# Nanobody design against a thioesterase domain-containing protein

The target is a thioesterase domain-containing protein, or possibly one domain of it.

Target sequence: MNAEYPHWQTVPLRWKDNDVYGHVNNVVHYSVMDTVINTWLIERGRLDIETGEVIGLCVESQCKYHASVSFPGELEVGLRVGHLGRSSVRYEVGMYSKETVIAEGHFVHVFVDRESRRPVPVEGLLRSALEELRTGLG

Starting nanobody, numbered sequentially along the chain: QVQLVEYGGGSVQAGGYLRLSCVASGSFFSLPRMGWYRQAPGKERELVASIFGNSYTKYADSVKGRFTISRDNAKNTVYLQMNSLKPEDTAVYYCAARRGARGEYQYWGQGTQVTVSS

Here is the predicted structure of the unmutated complex.
Amino acid sequence: MNAEYPHWQTVPLRWKDNDVYGHVNNVVHYSVMDTVINTWLIERGRLDIETGEVIGLCVESQCKYHASVSFPGELEVGLRVGHLGRSSVRYEVGMYSKETVIAEGHFVHVFVDRESRRPVPVEGLLRSALEELRTGLG
Amino acid sequence: QVQLVEYGGGSVQAGGYLRLSCVASGSFFSLPRMGWYRQAPGKERELVASIFGNSYTKYADSVKGRFTISRDNAKNTVYLQMNSLKPEDTAVYYCAARRGARGEYQYWGQGTQVTVSS
Repeated sequence: MNAEYPHWQTVPLRWKDNDVYGHVNNVVHYSVMDTVINTWLIERGRLDIETGEVIGLCVESQCKYHASVSFPGELEVGLRVGHLGRSSVRYEVGMYSKETVIAEGHFVHVFVDRESRRPVPVEGLLRSALEELRTGLG
Repeated sequence: QVQLVEYGGGSVQAGGYLRLSCVASGSFFSLPRMGWYRQAPGKERELVASIFGNSYTKYADSVKGRFTISRDNAKNTVYLQMNSLKPEDTAVYYCAARRGARGEYQYWGQGTQVTVSS
């Protein structure tokens, strides 16, 4: 699944996202990826971030920048799962402005028990939601 | 398992207007790119208009300024407002969609006939 993603989310740019050089700061790209990933986990995966026994910890993130983008405007953000392990997930994210790729990145989450912080298996609705992003099938 | 259904076709006099709609249904998440194609008898299917995301639009030169594509994501619907219609706009109009930013369209509607008489 190269430039194709099972899930897309529009993320508006904000006034404050431009840095002093007039372009979206690289920290914003990480925030955008984090937001799109966690929105999926909460809404489709039904992850209970307040009281659930399972939480996702980010253990790795990376972003490659292809082009600058500036407020005002929107990003179209594509999300897929490149690898789904027992307790770990590698998300792949593409960020587009007007069909042009402006950045690509990844996050790795390990799902753990909230109290012990030891890895736990990804199961149930959460696993099903992640499989949808891996296979592109709803 | 995406189904696209077009509505709004019909016959009009030259200079008239029509509004097409395309409703997407089935098992899917989001469709970042949707568009309208048309095919006149004996001709190849051609792009009329496309929309990427919420607002990035492209038009064939022959319809620019006369046609407007838009979408309503809450209703999973894309529209084509066709103004100042000409006999050469007569064709079957197809809705198309895909899950990628680029590449060939993956889903196609059955088409709706638009006939513009002089």

All structures and effects on binding described here are a prediction model's estimates, not measurements.

Round 1. Lysine in place of the binder's Phe29, with asparagine in place of Ala101, makes predicted binding much weaker. In the starting design, Phe29 in CDR1 rests against target Trp40, Arg44, Glu132 and Gly138, while Ala101 in CDR3 meets target Tyr96. Both nonpolar side chains become polar, but the variant cannot be placed reliably on the target, and neither mutation can be blamed alone. The starting sequence remains the working design.

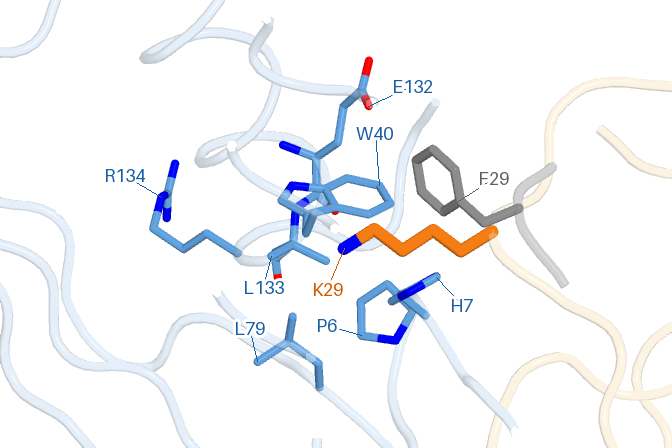
Lysine (orange) in place of binder Phe29 (gray), overlaid on the earlier pose, with target residues including Trp40 and Glu132 in blue. In every panel, a dashed line is a polar contact in that particular model; a bond that most other predictions lack is treated as absent in the text.

Round 2. With asparagine in place of Ser27 and leucine in place of Ala101, the binder ranks lower, and both mutations are dropped. Ser27 only grazes target Gly138. The variant's binding position is uncertain, but a second setback involving Ala101 hints that the space beside target Tyr96 suits a small side chain.

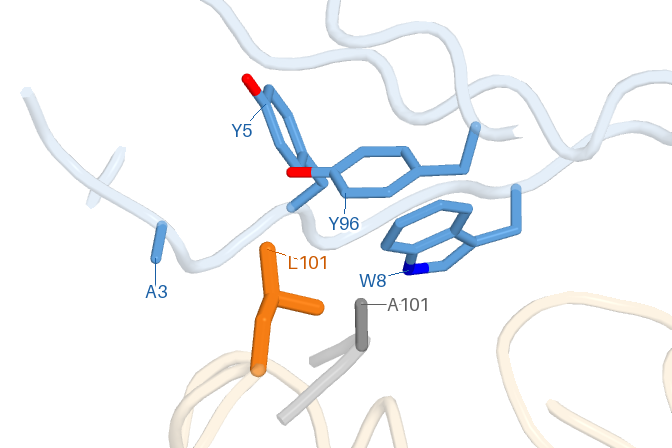
Leucine in place of binder Ala101, with target Ala3, Tyr5, Trp8 and Tyr96.

Round 3. Arginine in place of Tyr56 in CDR2 is expected to reduce affinity greatly and is not kept. The tyrosine lies against the target's loop residues Lys98 and Glu99, whereas the arginine variant yields no dependable complex. A ring may suit the aliphatic stems of those residues better than a flexible cation, which target Lys98 could also repel.

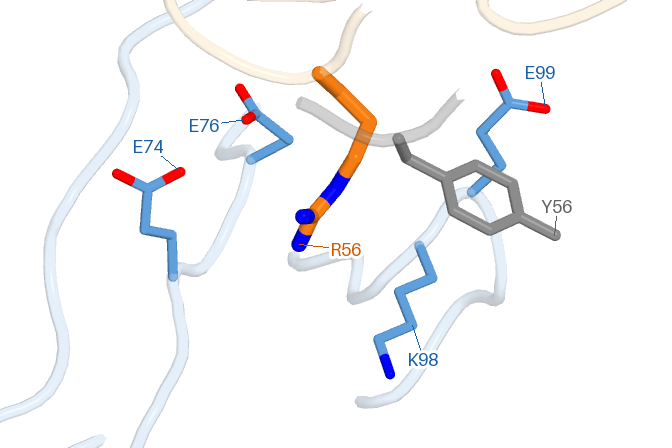
Arginine in place of binder Tyr56, with target Glu74, Glu76, Lys98 and Glu99.

Round 4. Phenylalanine in place of Ser30 and asparagine in place of Pro32 are together disfavored by the calculation and set aside. Both original CDR1 residues engage target Trp8, the serine by a hydrogen bond to its backbone and the proline by packing. The new contacts are uncertain, though added bulk or the loss of proline's rigid ring could spoil this fit.

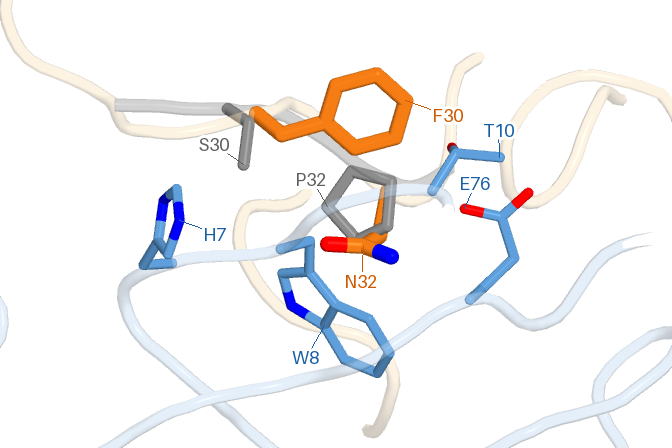
Phenylalanine and asparagine in place of binder Ser30 and Pro32, overlaid on the earlier pose, with target His7, Trp8, Thr10 and Glu76.

Round 5. Alanine in place of Phe52, with phenylalanine in place of Asn54, ranks far lower, so the working design stands. Binder Phe52 sits against target Glu76, Tyr96 and Glu99, while Asn54 just brushes target Thr10, Glu74 and Glu76. Losing the ring at 52 is a plausible cause, but with no trustworthy model of the complex, crowding at 54 cannot be excluded.

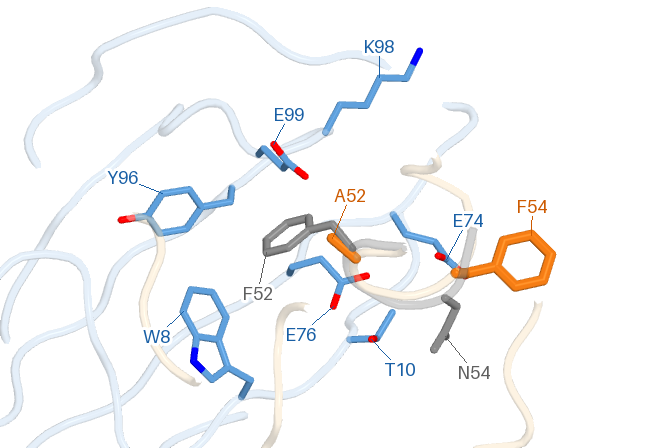
Alanine and phenylalanine in place of binder Phe52 and Asn54, overlaid on the earlier pose, with target Thr10, Glu76, Tyr96 and Glu99.

Round 6. Glycine in place of the binder's Ser30 leaves predicted binding about the same and is not adopted. The hydrogen bond to the backbone of target Trp8 gives way to a faint contact, and binder Phe29 gains packing against target His7. Either the bond matters little or the new packing offsets its loss.

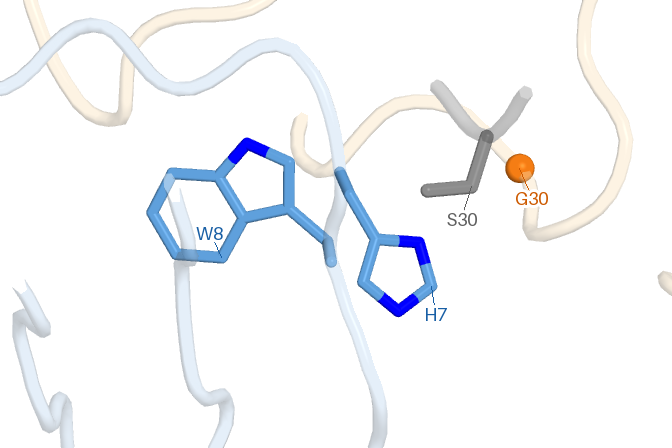
Glycine in place of binder Ser30, with target His7 and Trp8.

Round 7. Methionine in place of the binder's Lys58 and tyrosine in place of its Arg99 give much weaker predicted binding and are discarded. Lys58 hardly reaches target Glu99. Arg99 has more to lose, since its backbone hydrogen-bonds to target Trp8, and it both rests against target Gly136 and bonds to that residue's backbone. This makes position 99 the likelier cause, although the variant has no reliable placement.

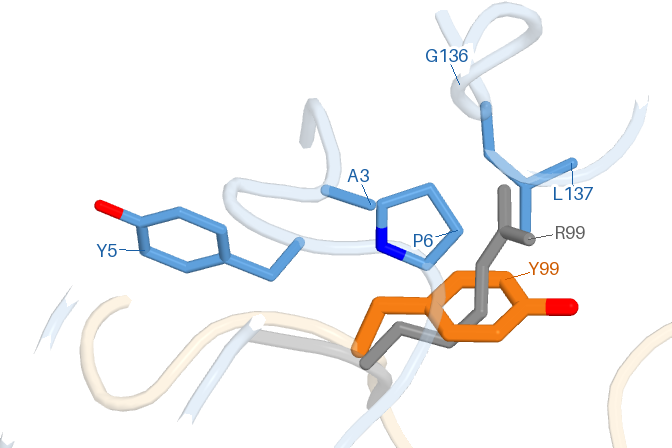
Tyrosine in place of binder Arg99, with target Tyr5, Pro6 and Gly136.

Round 8. Glycine in place of the binder's Phe29, with alanine in place of its Arg98, is expected to enhance affinity, and both enter the working design. Gly29 gives up the phenylalanine's contacts, but neighboring Phe28 takes over packing against target Trp40 and Glu132. Position 98 has no lasting target contact before or after, and binder Arg33 loses its salt bridge to target Glu99. The contacts do not readily explain the gain, which may reflect loop rearrangement from either mutation.

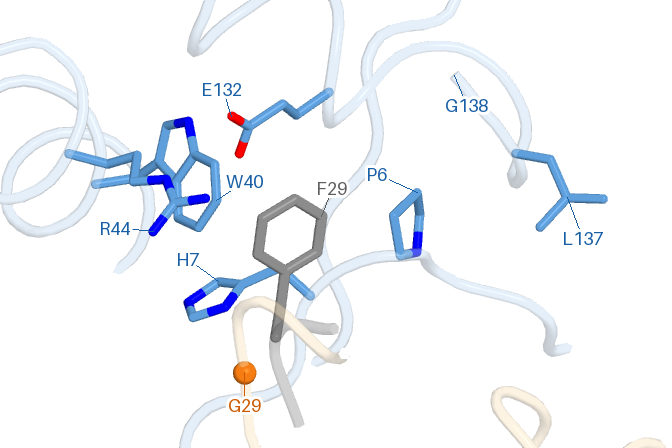
Glycine in place of binder Phe29, with target Trp40, Arg44, Glu132 and Gly138.

Round 9. With glycine in place of Ser30 and asparagine in place of Arg102, the binder ranks higher, and both are carried forward. Ser30 by now only skims target Trp8, and Gly30 lightly meets target Pro6 and Trp8. Position 102 keeps a marginal contact with target Ala3 and loses one with Glu99. Binder Gly29 gains a backbone-to-backbone hydrogen bond with target Trp8. Consecutive glycines may let CDR1 settle against that strand, though the two mutations' shares are unknown.

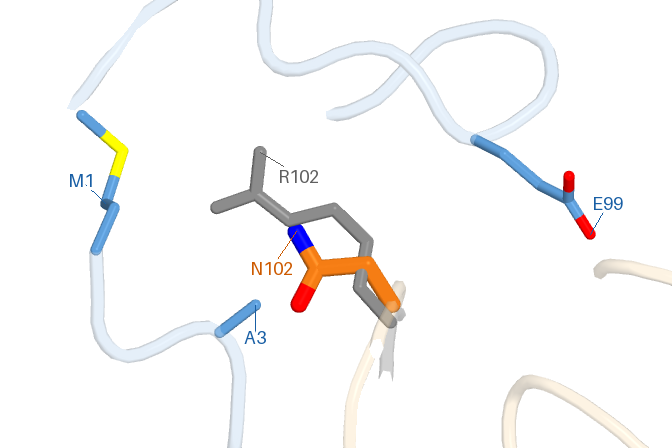
Asparagine in place of binder Arg102, with target Met1, Ala3 and Glu99.

Round 10. Tyrosine in place of Gly29 and glycine in place of Pro32 weaken the binder's predicted affinity and are not retained. Gly29's backbone bonds to target His7 and Trp8 give way to a glancing contact with Pro6, and position 32 nearly lets go of Trp8. Binder Arg99 also loses its bonds to the backbone of target Tyr5 and Pro6. New contacts from binder Phe52, Asn54 and Ser55 to target Trp8, Thr10 and Glu74, respectively, apparently do not compensate.

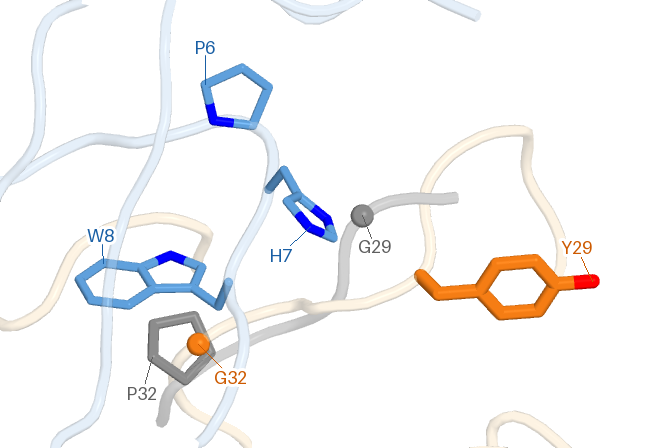
Tyrosine and glycine in place of binder Gly29 and Pro32, with target Pro6, His7 and Trp8.

Round 11. Glycine in place of the binder's Pro32, paired with tyrosine in place of its Arg99, is strongly disfavored by the calculation and dropped. In the working design, Pro32 leans on target Trp8, and Arg99 hydrogen-bonds to target Tyr5, Pro6 and Trp8. No clear binding mode emerges for the variant, perhaps because both mutations disturb the hold on the same N-terminal stretch.

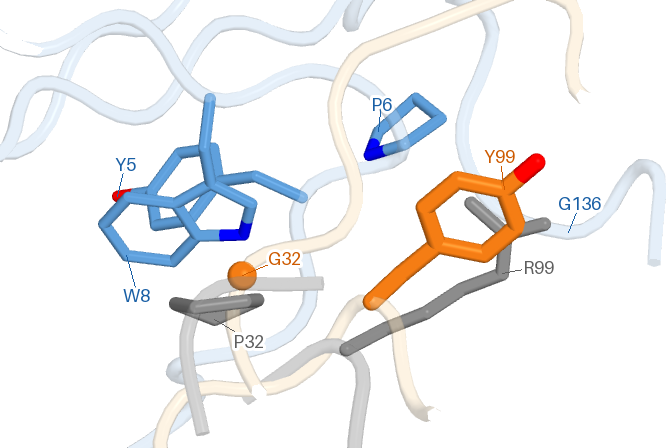
Glycine and tyrosine in place of binder Pro32 and Arg99, with target Tyr5, Pro6, Trp8 and Gly136.

Round 12. Threonine in place of Pro32, with leucine in place of Tyr56, ranks lower and leaves the working design unchanged. Thr32 still meets target Trp8, and Leu56 keeps target Lys98 and Glu99 while adding Glu76. The binder shifts, however, restoring its Arg33 salt bridge and bringing Phe52 and Asn54 against target Trp8. Its Phe52 leaves target Lys98, and its Gly29 and Arg99 lose backbone pairing with target Trp8 and Tyr5. These losses may outweigh the gains.

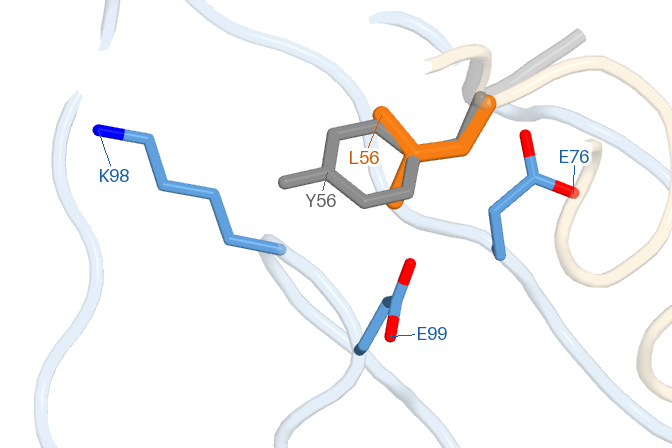
Leucine in place of binder Tyr56, with the old binder overlaid on the new pose, alongside target Glu76, Lys98 and Glu99.

Round 13. Arginine in place of Tyr56, now made in the updated working design, again gives far weaker predicted binding and is rejected. The tyrosine adjoins target Lys98 and Glu99 as before, and the variant cannot be positioned with confidence. The same result in two backgrounds suggests that nearby glutamates are not enough to make arginine fit here.

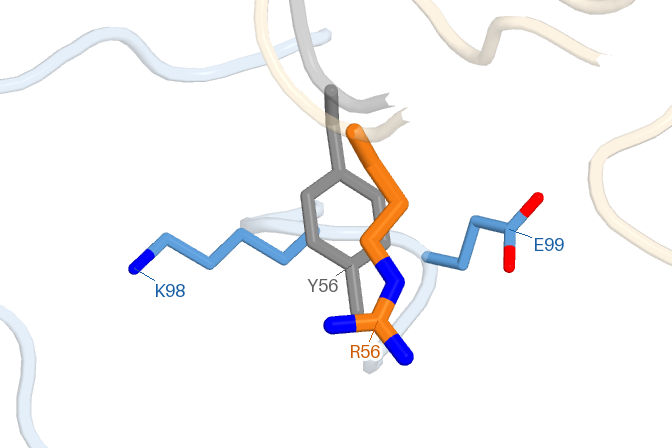
Arginine in place of binder Tyr56, with target Lys98 and Glu99.

Round 14. Methionine in place of the binder's Phe52 and arginine in place of its Gly53 are expected to reduce affinity, and neither is kept. Arg53 turns a slight contact with target Glu76 into packing and a salt bridge, but Met52 holds only target Lys98 and Glu99, losing Glu76 and Tyr96. CDR3 trades hydrogen bonds to target Ala3 and Pro6 for contacts with Glu4 and Glu99. The added charge pair may be too little to replace the ring's broad coverage.

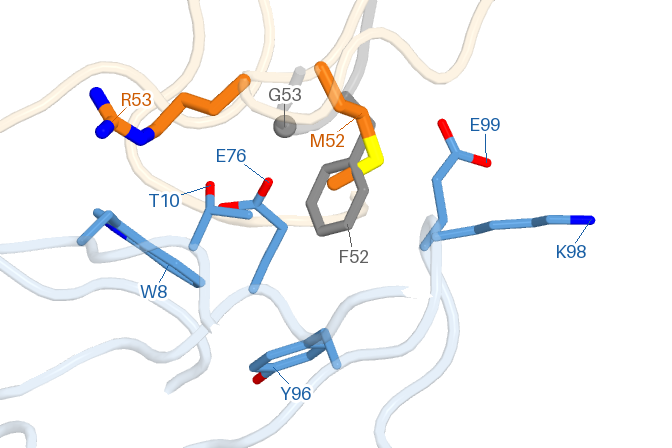
Methionine and arginine in place of binder Phe52 and Gly53, with target Glu76, Tyr96, Lys98 and Glu99.

Round 15. Tyrosine in place of the binder's Phe52 ranks far lower and is discarded. The phenylalanine nestles among target Glu76, Tyr96, Lys98 and Glu99, and tyrosine adds only a hydroxyl. That group may lack room or be buried without a partner, though the modelled complex is too uncertain to tell.

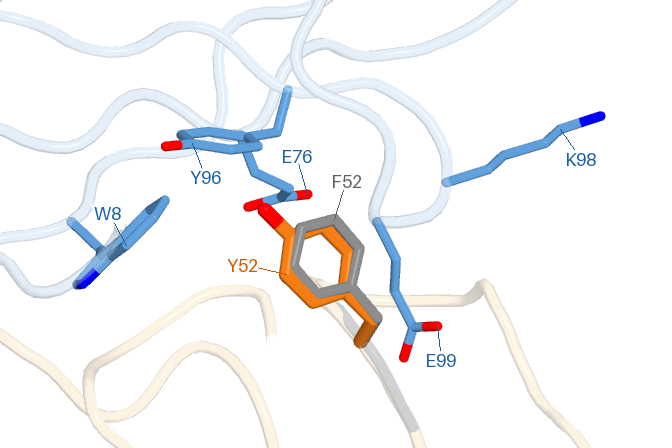
Tyrosine in place of binder Phe52, overlaid on the earlier pose, with target Trp8, Glu76, Tyr96, Lys98 and Glu99.

Round 16. Lysine in place of the binder's Gly29 gives stronger predicted binding and joins the working design. The binder shifts, and the backbone at 29 bonds to target Glu4 instead of His7 and Trp8. Binder Pro32 gains packing against target Ala3 and Glu4, and Phe52 against target Trp8, while binder Arg99 loses its bonds to target Tyr5, Pro6 and Trp8. The lysine shows no salt bridge, so the benefit may come from this repositioning. Its different fate in round 1 could reflect the accompanying Asn101 or the earlier background.

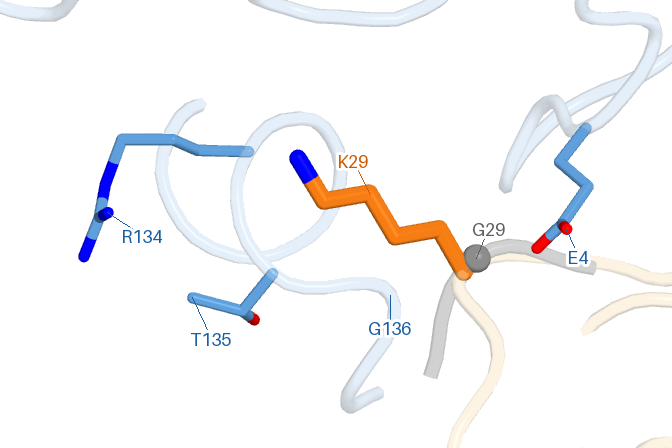
Lysine in place of binder Gly29, with the old binder overlaid on the new pose, alongside target Glu4, Arg134, Thr135 and Gly136.

The best design overall comes from round 16 and differs from the start by Lys29, Gly30, Ala98 and Asn102. It ranks far higher than the starting nanobody, and its interface is predicted with confidence.

Final sequence: QVQLVEYGGGSVQAGGYLRLSCVASGSFKGLPRMGWYRQAPGKERELVASIFGNSYTKYADSVKGRFTISRDNAKNTVYLQMNSLKPEDTAVYYCAAARGANGEYQYWGQGTQVTVSS

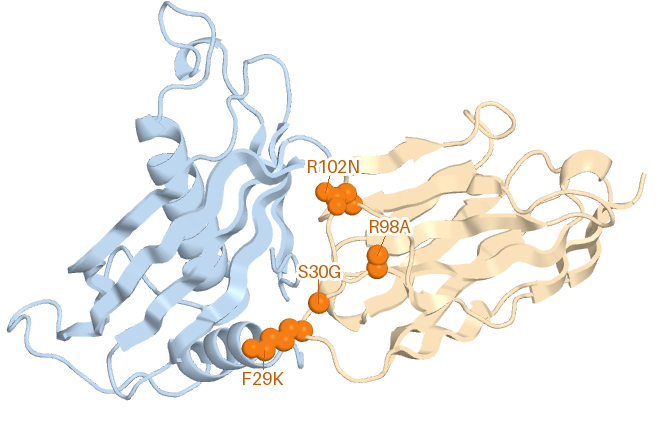
The whole final complex, with the target pale blue, the binder pale orange and the side chains that differ from the start as orange spheres.

The predictions favor a binder whose CDR2 covers the target surface around Glu76, Tyr96, Lys98 and Glu99. The clearest preferences, each tested by a single mutation, are phenylalanine over tyrosine at binder position 52 and tyrosine over arginine at 56. In the final model, the binder's small polar Asn54 and Ser55 hydrogen-bond to target Thr10 and Glu76, and its Lys58 forms a salt bridge with target Glu99.

Along the target's N-terminal stretch, the predictions favor backbone hydrogen bonds from CDR1, with Lys29 and Gly30 reaching target Glu4 and Tyr5 and a rigid Pro32 against target Trp8. In CDR3 they favor a positive Arg99, which pairs with target Glu4, and a small Ala101 beside target Tyr96. On the less direct evidence of paired mutations, they argue against aromatic residues at binder positions 29, 30 and 99, replacing Pro32, removing the ring at 52 and enlarging Ala101. An added salt bridge does not ensure a higher rank when packing or backbone bonds are lost with it.